The target is a histidine phosphotransferase from Desulfuromonadia, or possibly one domain of it: MDQTKQKRHTVSIDPELMDIVPTFLEYRWQDVASLQDALAHEDPCLIRKIAHNLRGAGKSFGFGAVTGIGMRLERAALTGNWSRISKFIDLLIEYLERVQPVSGR

The starting binder is a nanobody, numbered sequentially along its chain: ELQLVESGGGLVQAGGSLTVSCAASGRTSSIYLMGWSRQAPGKERELVAVITSLGVIYYADTVKGRFTISRDNAKNTLYLQMNSLKPEDTAMYYCAARGVSGDWFAYWGQGTQVTVSG

The two are predicted to dock like this:
């Protein structure tokens, strides 16, 4: 029996912030582009800086998945694990394509 | 507890400028996001601008290019510089903060009134 699972990434956001969530997500797509460029140039310091900013952005807006991906990218950059860095960038892309912000309360 | 106190509101003519301030005191080390919201009489409160702990800034479309949010971390003070003011900017302006233990803006000031006369 094939169960159709919901693959959306629902996240509950402060109603006050909902109007600017599209801009917040646009900035995350800019982070993806910056990470892809940093990976292509094998620049782990820049990857670590971007990952640190992802952690902060996630905490500030309550996007726990963004925080978690940022932590994993930061760790992978510290060890120079290019394969893991590429995997976590792909995970960020997949998340951003499927995230469904909903007003909380 | 974290406390927020706004100041600097007043009466200004259309096209004019005004800066409002928000002094944060108490448990300021737990602030992840600060911002300004406003509420005109008979209208719903709306977000104006927010700034993250890392200095990333977001504006509502209605104020982009006219308002500037900034934060002085040493003084724990949030600023909103409002230029090219319009009568529709008339509102009570509230400072708000999101703390480490709160999922939402949980800390609000009492507000400061901005009135723009045409």
């Amino acid at each position: 029996m094939d169960q159709t699972k919901q693959k959306r990434h629902t996240v509950s956001i402060d109603p006050e912030l909902m109007d600017i969530v599209p801009t917040f997500l646009e900035y995350r797509w800019q982070d993806v582009a910056s990470l892809q460029d940093a990976l292509a140039h094998e620049d782990p310091c820049l990857i670590r800086k971007i990952a640190h900013n992802l952690r902060g952005a996630g905490k500030s807006f309550g996007f726990g998945a963004v925080t978690g991906i940022g932590m994993r990218l930061e760790r992978a950059a510290l060890t120079g694990n290019w394969s893991r860095i590429s995997k976590f960038i792909d995970l960020l892309i997949e998340y951003l394509e499927r995230v469904q912000p909903v007003s909380g309360r | 507890e974290l406390q927020l106190v706004e100041s600097g509101g007043g009466l200004v003519q259309a096209g004019g400028s005004l800066t409002v301030s928000c002094a944060a005191s108490g448990r300021t080390s737990s602030i992840y996001l600060m911002g300004w919201s406003r509420q005109a009489p008979g209208k719903e409160r709306e977000l104006v601008a927010v700034i993250t702990s890392l200095g990333v800034i977001y504006y509502a479309d209605t104020v982009k290019g006219r308002f500037t949010i900034s934060r002085d971390n040493a003084k724990n003070t949030l600023y909103l510089q409002m230029n090219s003011l319009k009568p529709e900017d008339t509102a009570m302006y509230y400072c708000a903060a999101r703390g480490v233990s709160g999922d939402w803006f949980a800390y609000w000031g009492q507000g400061t009134q901005v009135t723009v006369s045409g």

Every structure and effect described here is predicted, and none comes from a binding measurement.

The site is mostly helical. Target Leu17, Ile20, Thr23, Phe24, Tyr27 and Phe61 form a largely nonpolar surface, met by the binder's Leu33 in CDR1, Leu47 in the framework, and Val56 and Tyr58 in CDR2. Target Asn53, Lys59 and Ser60 offer a more polar stretch to binder Tyr32, Thr52, Leu54 and Arg98. An acidic patch completes the site: target Asp14 lies against CDR3, and target Glu16 is surrounded by binder Ser37, Arg45, Phe105 and Trp108.

Each candidate is made from, and compared with, the best design so far, called the template. All mutations are in the binder.

The first candidate is V50L + Y58W, both in CDR2. Val50 grazes target Leu17, Ile20 and Phe61, while Tyr58 lies across Ile20, Thr23, Phe24, Tyr27 and Phe61. Predicted binding is much weaker. No reliable placement on the target emerges; two larger side chains may crowd the same surface, but their effects cannot be separated.

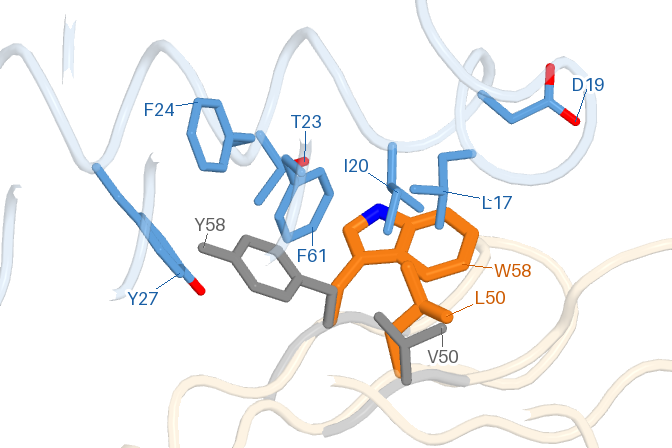
V50L + Y58W is overlaid on the template's pose near target Leu17, Ile20, Tyr27 and Phe61, with old side chains gray, new ones orange and target residues blue. The close-ups each come from a single predicted structure, whose polar contacts are dashed; the text goes by what most predictions agree on, which may be fewer bonds.

W104Y changes a CDR3 tryptophan that rests against target Ser12, Ile13, Asp14 and Gly104. The candidate is a better predicted binder and becomes the template. The tyrosine keeps target Asp14 and Gly104, trades the others for Pro15 and Arg105, and hydrogen-bonds to the Arg105 backbone. That added polar contact may explain the gain.

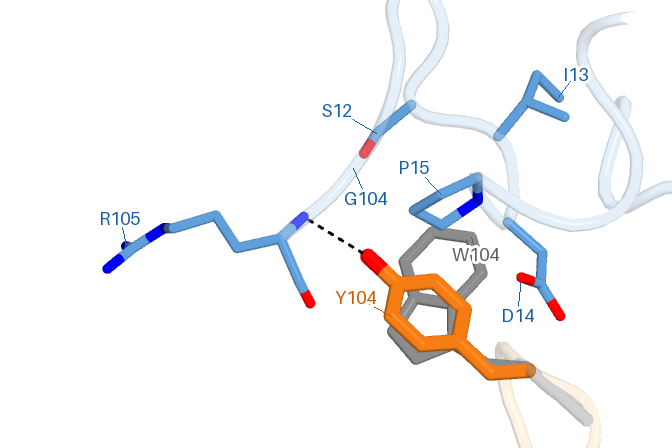
W104Y is shown with target Ser12 through Pro15, Gly104 and Arg105.

Y32R + L54A + Y104L involves all three loops. Tyr32 leans on target Lys59 and bonds through its backbone to Ser60, Leu54 touches target Asn53, and Tyr104 holds the contacts just described. This candidate scores far below the template. Ala54 loses steady contact, Leu104 keeps only target Asp14 and Pro15, and Arg32 puts a positive charge beside target Lys59. Repulsion is a plausible contributor, though it is not isolated.

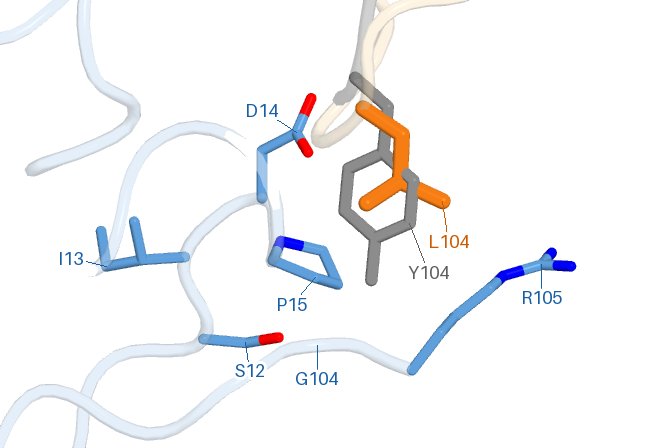
Y104L is shown with target Asp14, Pro15, Gly104 and Arg105.

D103E lengthens an acidic CDR3 residue that only brushes target Asp14. Predicted binding is essentially unchanged, and the template stays. The glutamate is just as peripheral, so the same charge on a longer chain seems to matter little.

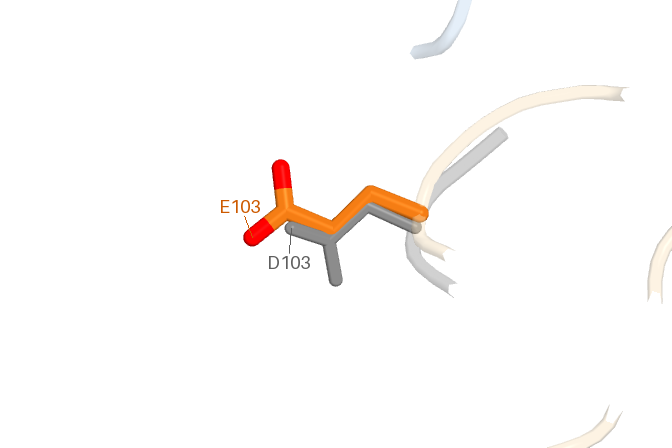
D103E is shown with no target residue near enough to draw.

In Y32Q + V56W + Y58L, Tyr32 starts against target Lys59 and Ser60, and Val56 against target Tyr27. Tyr58 covers the nonpolar surface and, in this template, also hydrogen-bonds to target Arg28. The candidate is expected to be a much weaker binder. Its pose is too uncertain to assign contacts, though losing both interface tyrosines is a reasonable suspect.

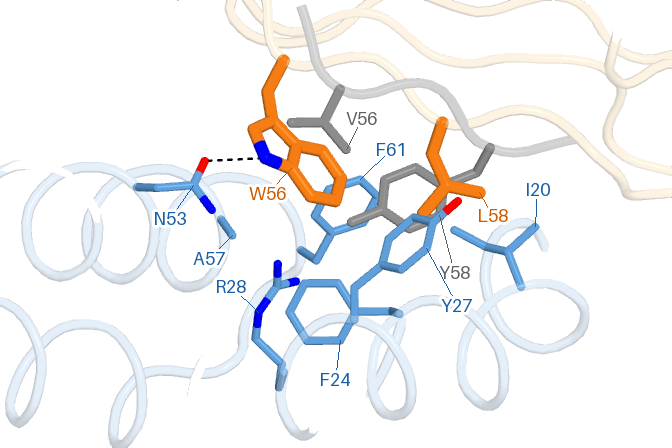
V56W and Y58L are shown with target Ile20, Phe24, Tyr27, Arg28 and Phe61.

L54Q + R98I replaces the leucine on target Asn53 and the CDR3 arginine that bonds to the backbone of target Lys59 and Ser60. The result is a much poorer predicted binder, with no dependable pose. An isoleucine side chain cannot donate hydrogen bonds, which may account for part of the loss.

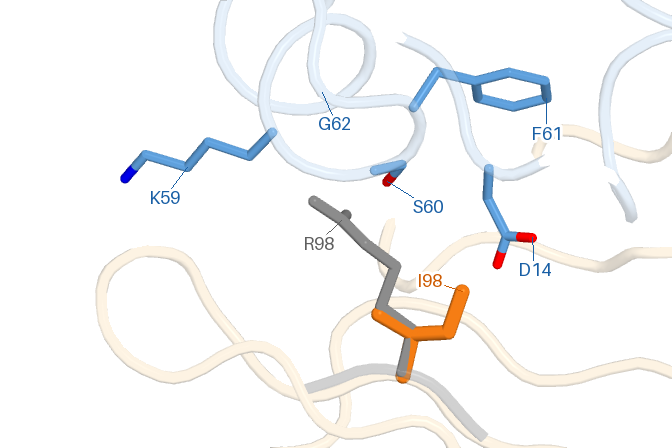
R98I is overlaid on the template's pose near target Asp14 and Lys59 through Gly62.

L54A + V100S trims that same leucine beside target Asn53 and changes a CDR3 valine with no lasting target contact. The candidate scores above the template, and both mutations carry forward. Neither new residue touches the target consistently, so the contacts do not explain the gain. The leucine's contact does appear dispensable.

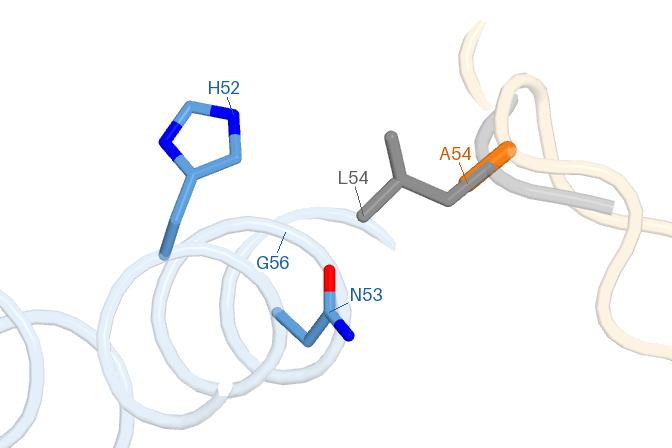
L54A is shown with target His52, Asn53 and Gly56.

I57W + Y104R alters a CDR2 residue that skims target Tyr27, along with the tyrosine against target Asp14, Pro15, Gly104 and Arg105. Predicted binding is far weaker. Trp57 gains no real contact for its bulk. Arg104 lies against target Asp14 and bonds to the Gly104 backbone, but gives up Pro15 and Arg105. Either mutation could be responsible, and these contacts do not settle which.

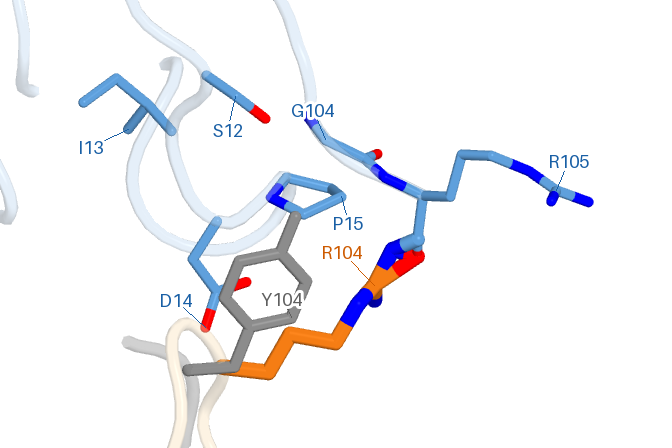
Y104R is shown with target Asp14, Pro15, Gly104 and Arg105.

Y58R changes only the tyrosine that spans the nonpolar surface and bonds to target Arg28. It scores far below the template, and the binder finds no convincing pose. A positive charge is probably costly to bury among hydrophobic side chains, especially near another arginine.

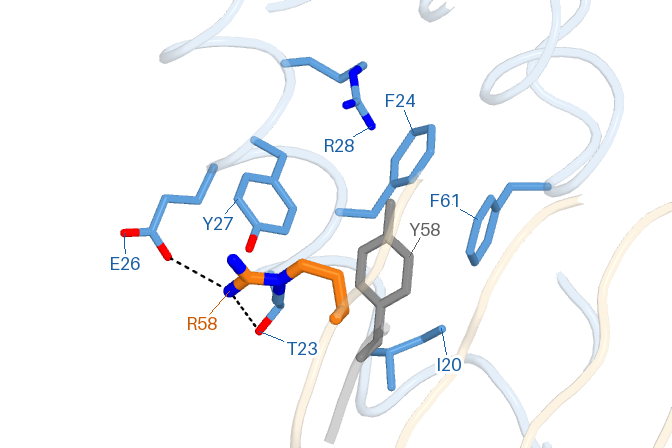
Y58R is shown with target Ile20, Phe24, Glu26, Tyr27, Arg28 and Phe61.

Y58I puts a branched hydrophobic residue in place of the same ring on target Ile20, Thr23, Phe24, Tyr27 and Phe61. This is a much poorer predicted binder. Ile58 still reaches those residues, and binder Val50 and Thr52 gain contact with target Phe61. However, the bond to target Arg28 is gone, and binder Val56 leaves target Tyr27. Hydrophobicity alone seems insufficient; the tyrosine's shape and hydroxyl probably matter too.

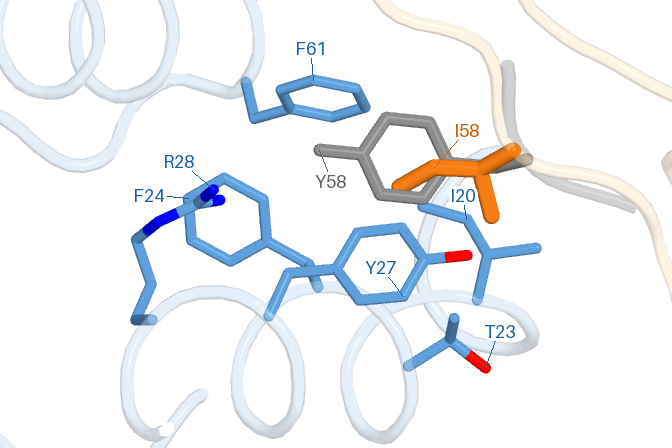
Y58I is shown with target Ile20, Thr23, Phe24, Tyr27, Arg28 and Phe61.

T52E + I57K + Y104A changes the CDR2 threonine on target Ser60, the isoleucine at the edge of target Tyr27, and the tyrosine bonded to target Arg105. The candidate is expected to be a stronger binder and becomes the template. Glu52 lies against target Ala57 as well as Ser60, and binder Leu33 now reaches Ser60 too. Lys57 stays marginal, and Ala104 only grazes target Asp14. Closer packing around Ser60 may outweigh the lost ring, though no single mutation can take the credit.

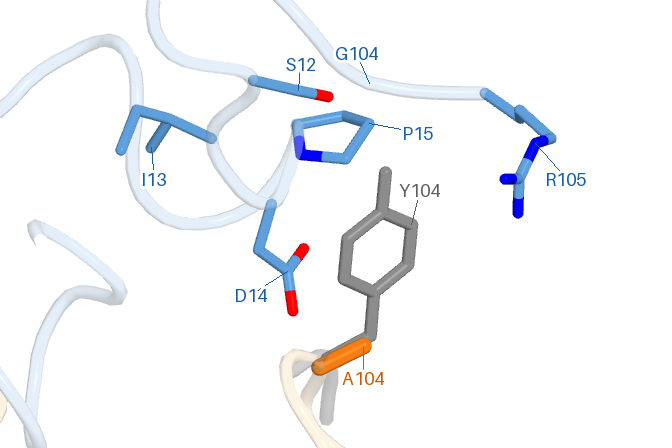
Y104A is shown with target Asp14, Pro15, Gly104 and Arg105.

Y32K + E52T replaces the tyrosine on target Lys59 and reverts the glutamate on target Ala57 and Ser60. Predicted binding is much weaker, and no trustworthy pose remains. Lys32 could be repelled by target Lys59, as suggested for Arg32, but removing Glu52 may also contribute.

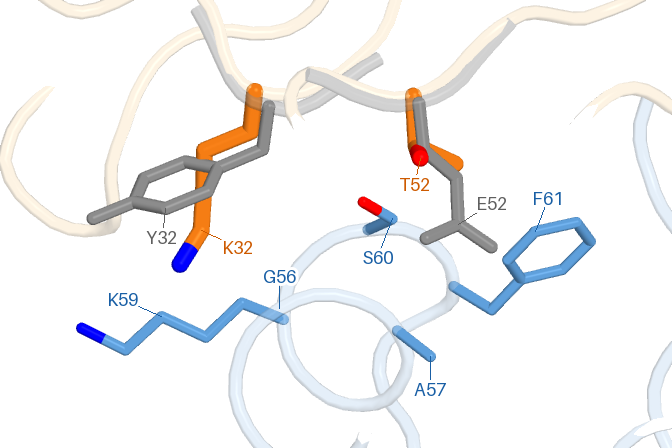
Y32K + E52T is overlaid on the template's pose near target Ala57, Lys59 and Ser60.

L33F enlarges the CDR1 leucine that touches target Leu17 and Ser60. The candidate scores far below the template. Phe33 keeps target Leu17 and exchanges Ser60 for Phe61. Meanwhile, binder Glu52 loses target Ala57 and Ser60, and binder Tyr58 loses its bond to target Arg28. The ring probably takes up room that its neighbors need to sit closely.

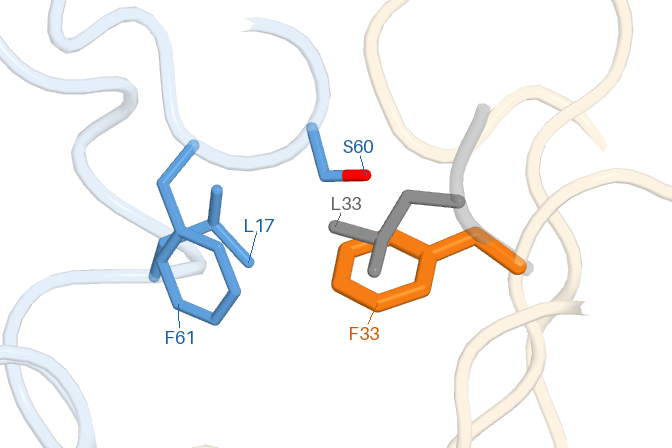
L33F is shown with target Leu17, Ser60 and Phe61.

E52D + R98S shortens both the glutamate on target Ala57 and Ser60 and the arginine bonded to the Ser60 backbone. It is a poorer predicted binder. Asp52 hardly reaches its partners, and Ser98 has no stable contact. Binder Val50 gains target Ile20, and the backbone bond to target Asp14 passes from binder Phe105 to Ala104. Lost reach toward Ser60 is the likely cost.

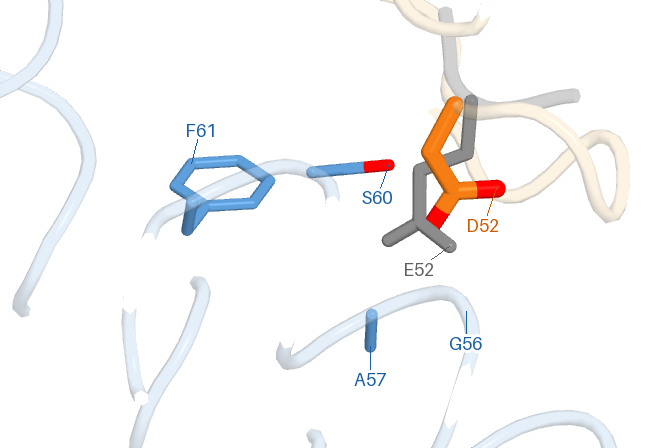
E52D is shown with target Gly56, Ala57, Ser60 and Phe61.

L33Y places a tyrosine where leucine meets target Leu17 and Ser60. The candidate is expected to be a far weaker binder. Tyr33 retains only Leu17. Binder Lys57 and Lys64 gain hydrogen bonds to target Tyr27 and Thr23, respectively, but binder Tyr32 and Ser37 lose theirs to target Ser60 and Glu16, and Glu52 leaves target Ala57. As with phenylalanine, a ring here appears to unsettle the wider interface.

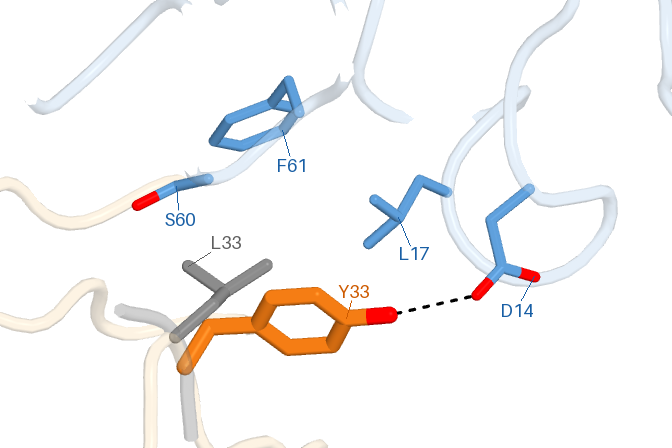
L33Y is shown with target Asp14, Leu17, Ser60 and Phe61.

Y32E + Y58L changes the tyrosine beside target Lys59 and the one on the nonpolar surface. Predicted binding is much weaker. Glu32 keeps the old contacts and adds a salt bridge to target Lys59, while Leu58 meets the same nonpolar residues without bonding to target Arg28. The pose shifts, with binder Val50 gaining target Phe61 and binder Leu33 losing target Ser60. Given Y58I, losing Tyr58 is the likelier cause, so the salt bridge's own value remains unknown.

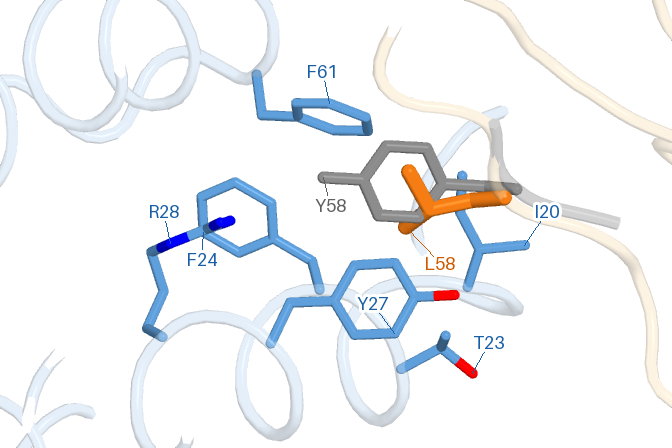
Y58L is shown with target Ile20, Thr23, Phe24, Tyr27, Arg28 and Phe61.

E52T + R98H + F105R changes two partners of target Ser60, plus the CDR3 phenylalanine that covers target Glu16 and Leu17 and bonds through its backbone to Asp14. The candidate scores far below the template. Thr52 only skims target Ser60 and Phe61, His98 bonds to target Asp14 instead, and Arg105 makes no lasting contact. Binder Tyr32 and Ser37 also lose their hydrogen bonds. The Ser60 region and the acidic patch seem to loosen together, with no one mutation isolated.

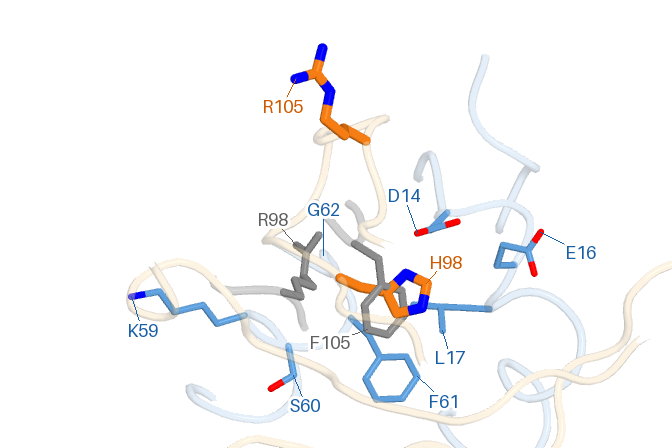
R98H and F105R are shown with target Asp14, Glu16, Leu17 and Ser60.

Y59F + R98S removes the hydroxyl from a CDR2 tyrosine that brushes target Ile20 and shortens the arginine bonded to target Ser60. Predicted binding is weaker. Phe59 stays just as peripheral, while Ser98 loses steady contact. Both candidates carrying R98S score below the template, which suggests that the arginine's bond is useful.

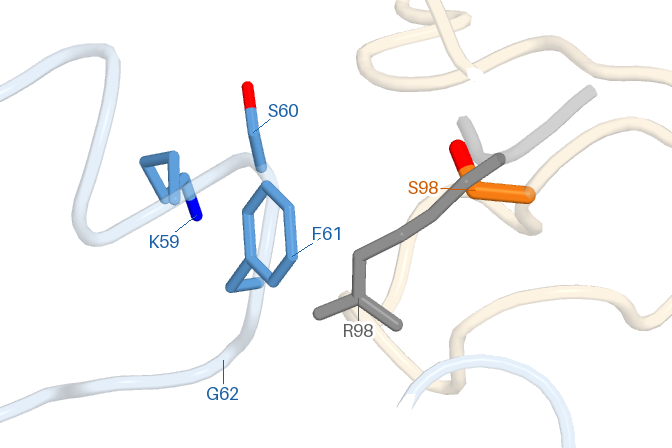
R98S is shown with target Lys59, Ser60, Phe61 and Gly62.

Y58W + R98D enlarges the ring on the nonpolar surface and reverses the charge facing the target's Ser60 backbone. It is a much poorer predicted binder. Trp58 holds only target Ile20, although Asp98 bonds to target Ser60. The binder shifts: its Tyr32 moves from target Lys59 and Ser60 to Gly56 and Ala57, its Leu33 leaves target Leu17, and its Val50 meets target Ile20. Tryptophan may not fit the tyrosine's space, and the charge reversal may add to the loss.

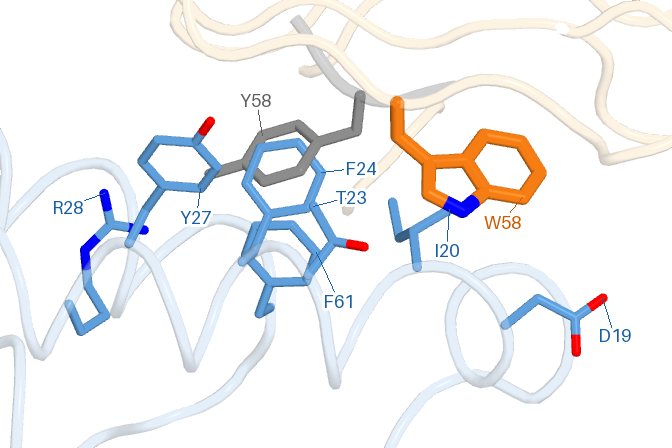
Y58W is shown with target Ile20, Thr23, Phe24, Tyr27, Arg28 and Phe61.

The best design overall differs from the start by T52E + L54A + I57K + V100S + W104A. It is a far better predicted binder than the start, with a confidently modelled interface.

Its sequence is: ELQLVESGGGLVQAGGSLTVSCAASGRTSSIYLMGWSRQAPGKERELVAVIESAGVKYYADTVKGRFTISRDNAKNTLYLQMNSLKPEDTAMYYCAARGSSGDAFAYWGQGTQVTVSG

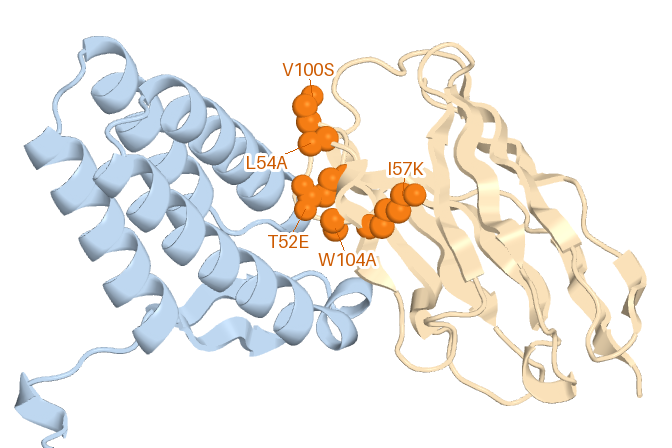
The final complex is shown with the target pale blue, the binder pale orange, and side chains that differ from the start as orange spheres.

The predictions favor a tyrosine at binder position 58, lying across target Ile20, Thr23, Phe24, Tyr27 and Phe61 and bonding to Arg28. Every candidate that replaces it scores far lower. They also favor leucine over an aromatic ring at position 33, against target Leu17 and Ser60. Around that serine, they prefer the long side chains of binder Glu52 and Arg98, with Tyr32 beside target Lys59, although this evidence comes from combined mutations.

At the acidic patch, the favored design keeps binder Phe105 against target Glu16 and Leu17. Binder Ser37, Arg45 and Trp108 supply Glu16 with a hydrogen bond, a salt bridge and packing, but are never varied. Binder positions 54 and 104 can both be alanine in the best combination, so a visible contact is not always a necessary one.

The predictions argue against aromatic bulk at position 33, any tested replacement of Tyr58 and, more tentatively, a positive charge at 32 or shorter side chains at 52 and 98. They favor a binder that keeps the nonpolar surface, the Ser60 region and the acidic patch engaged at once.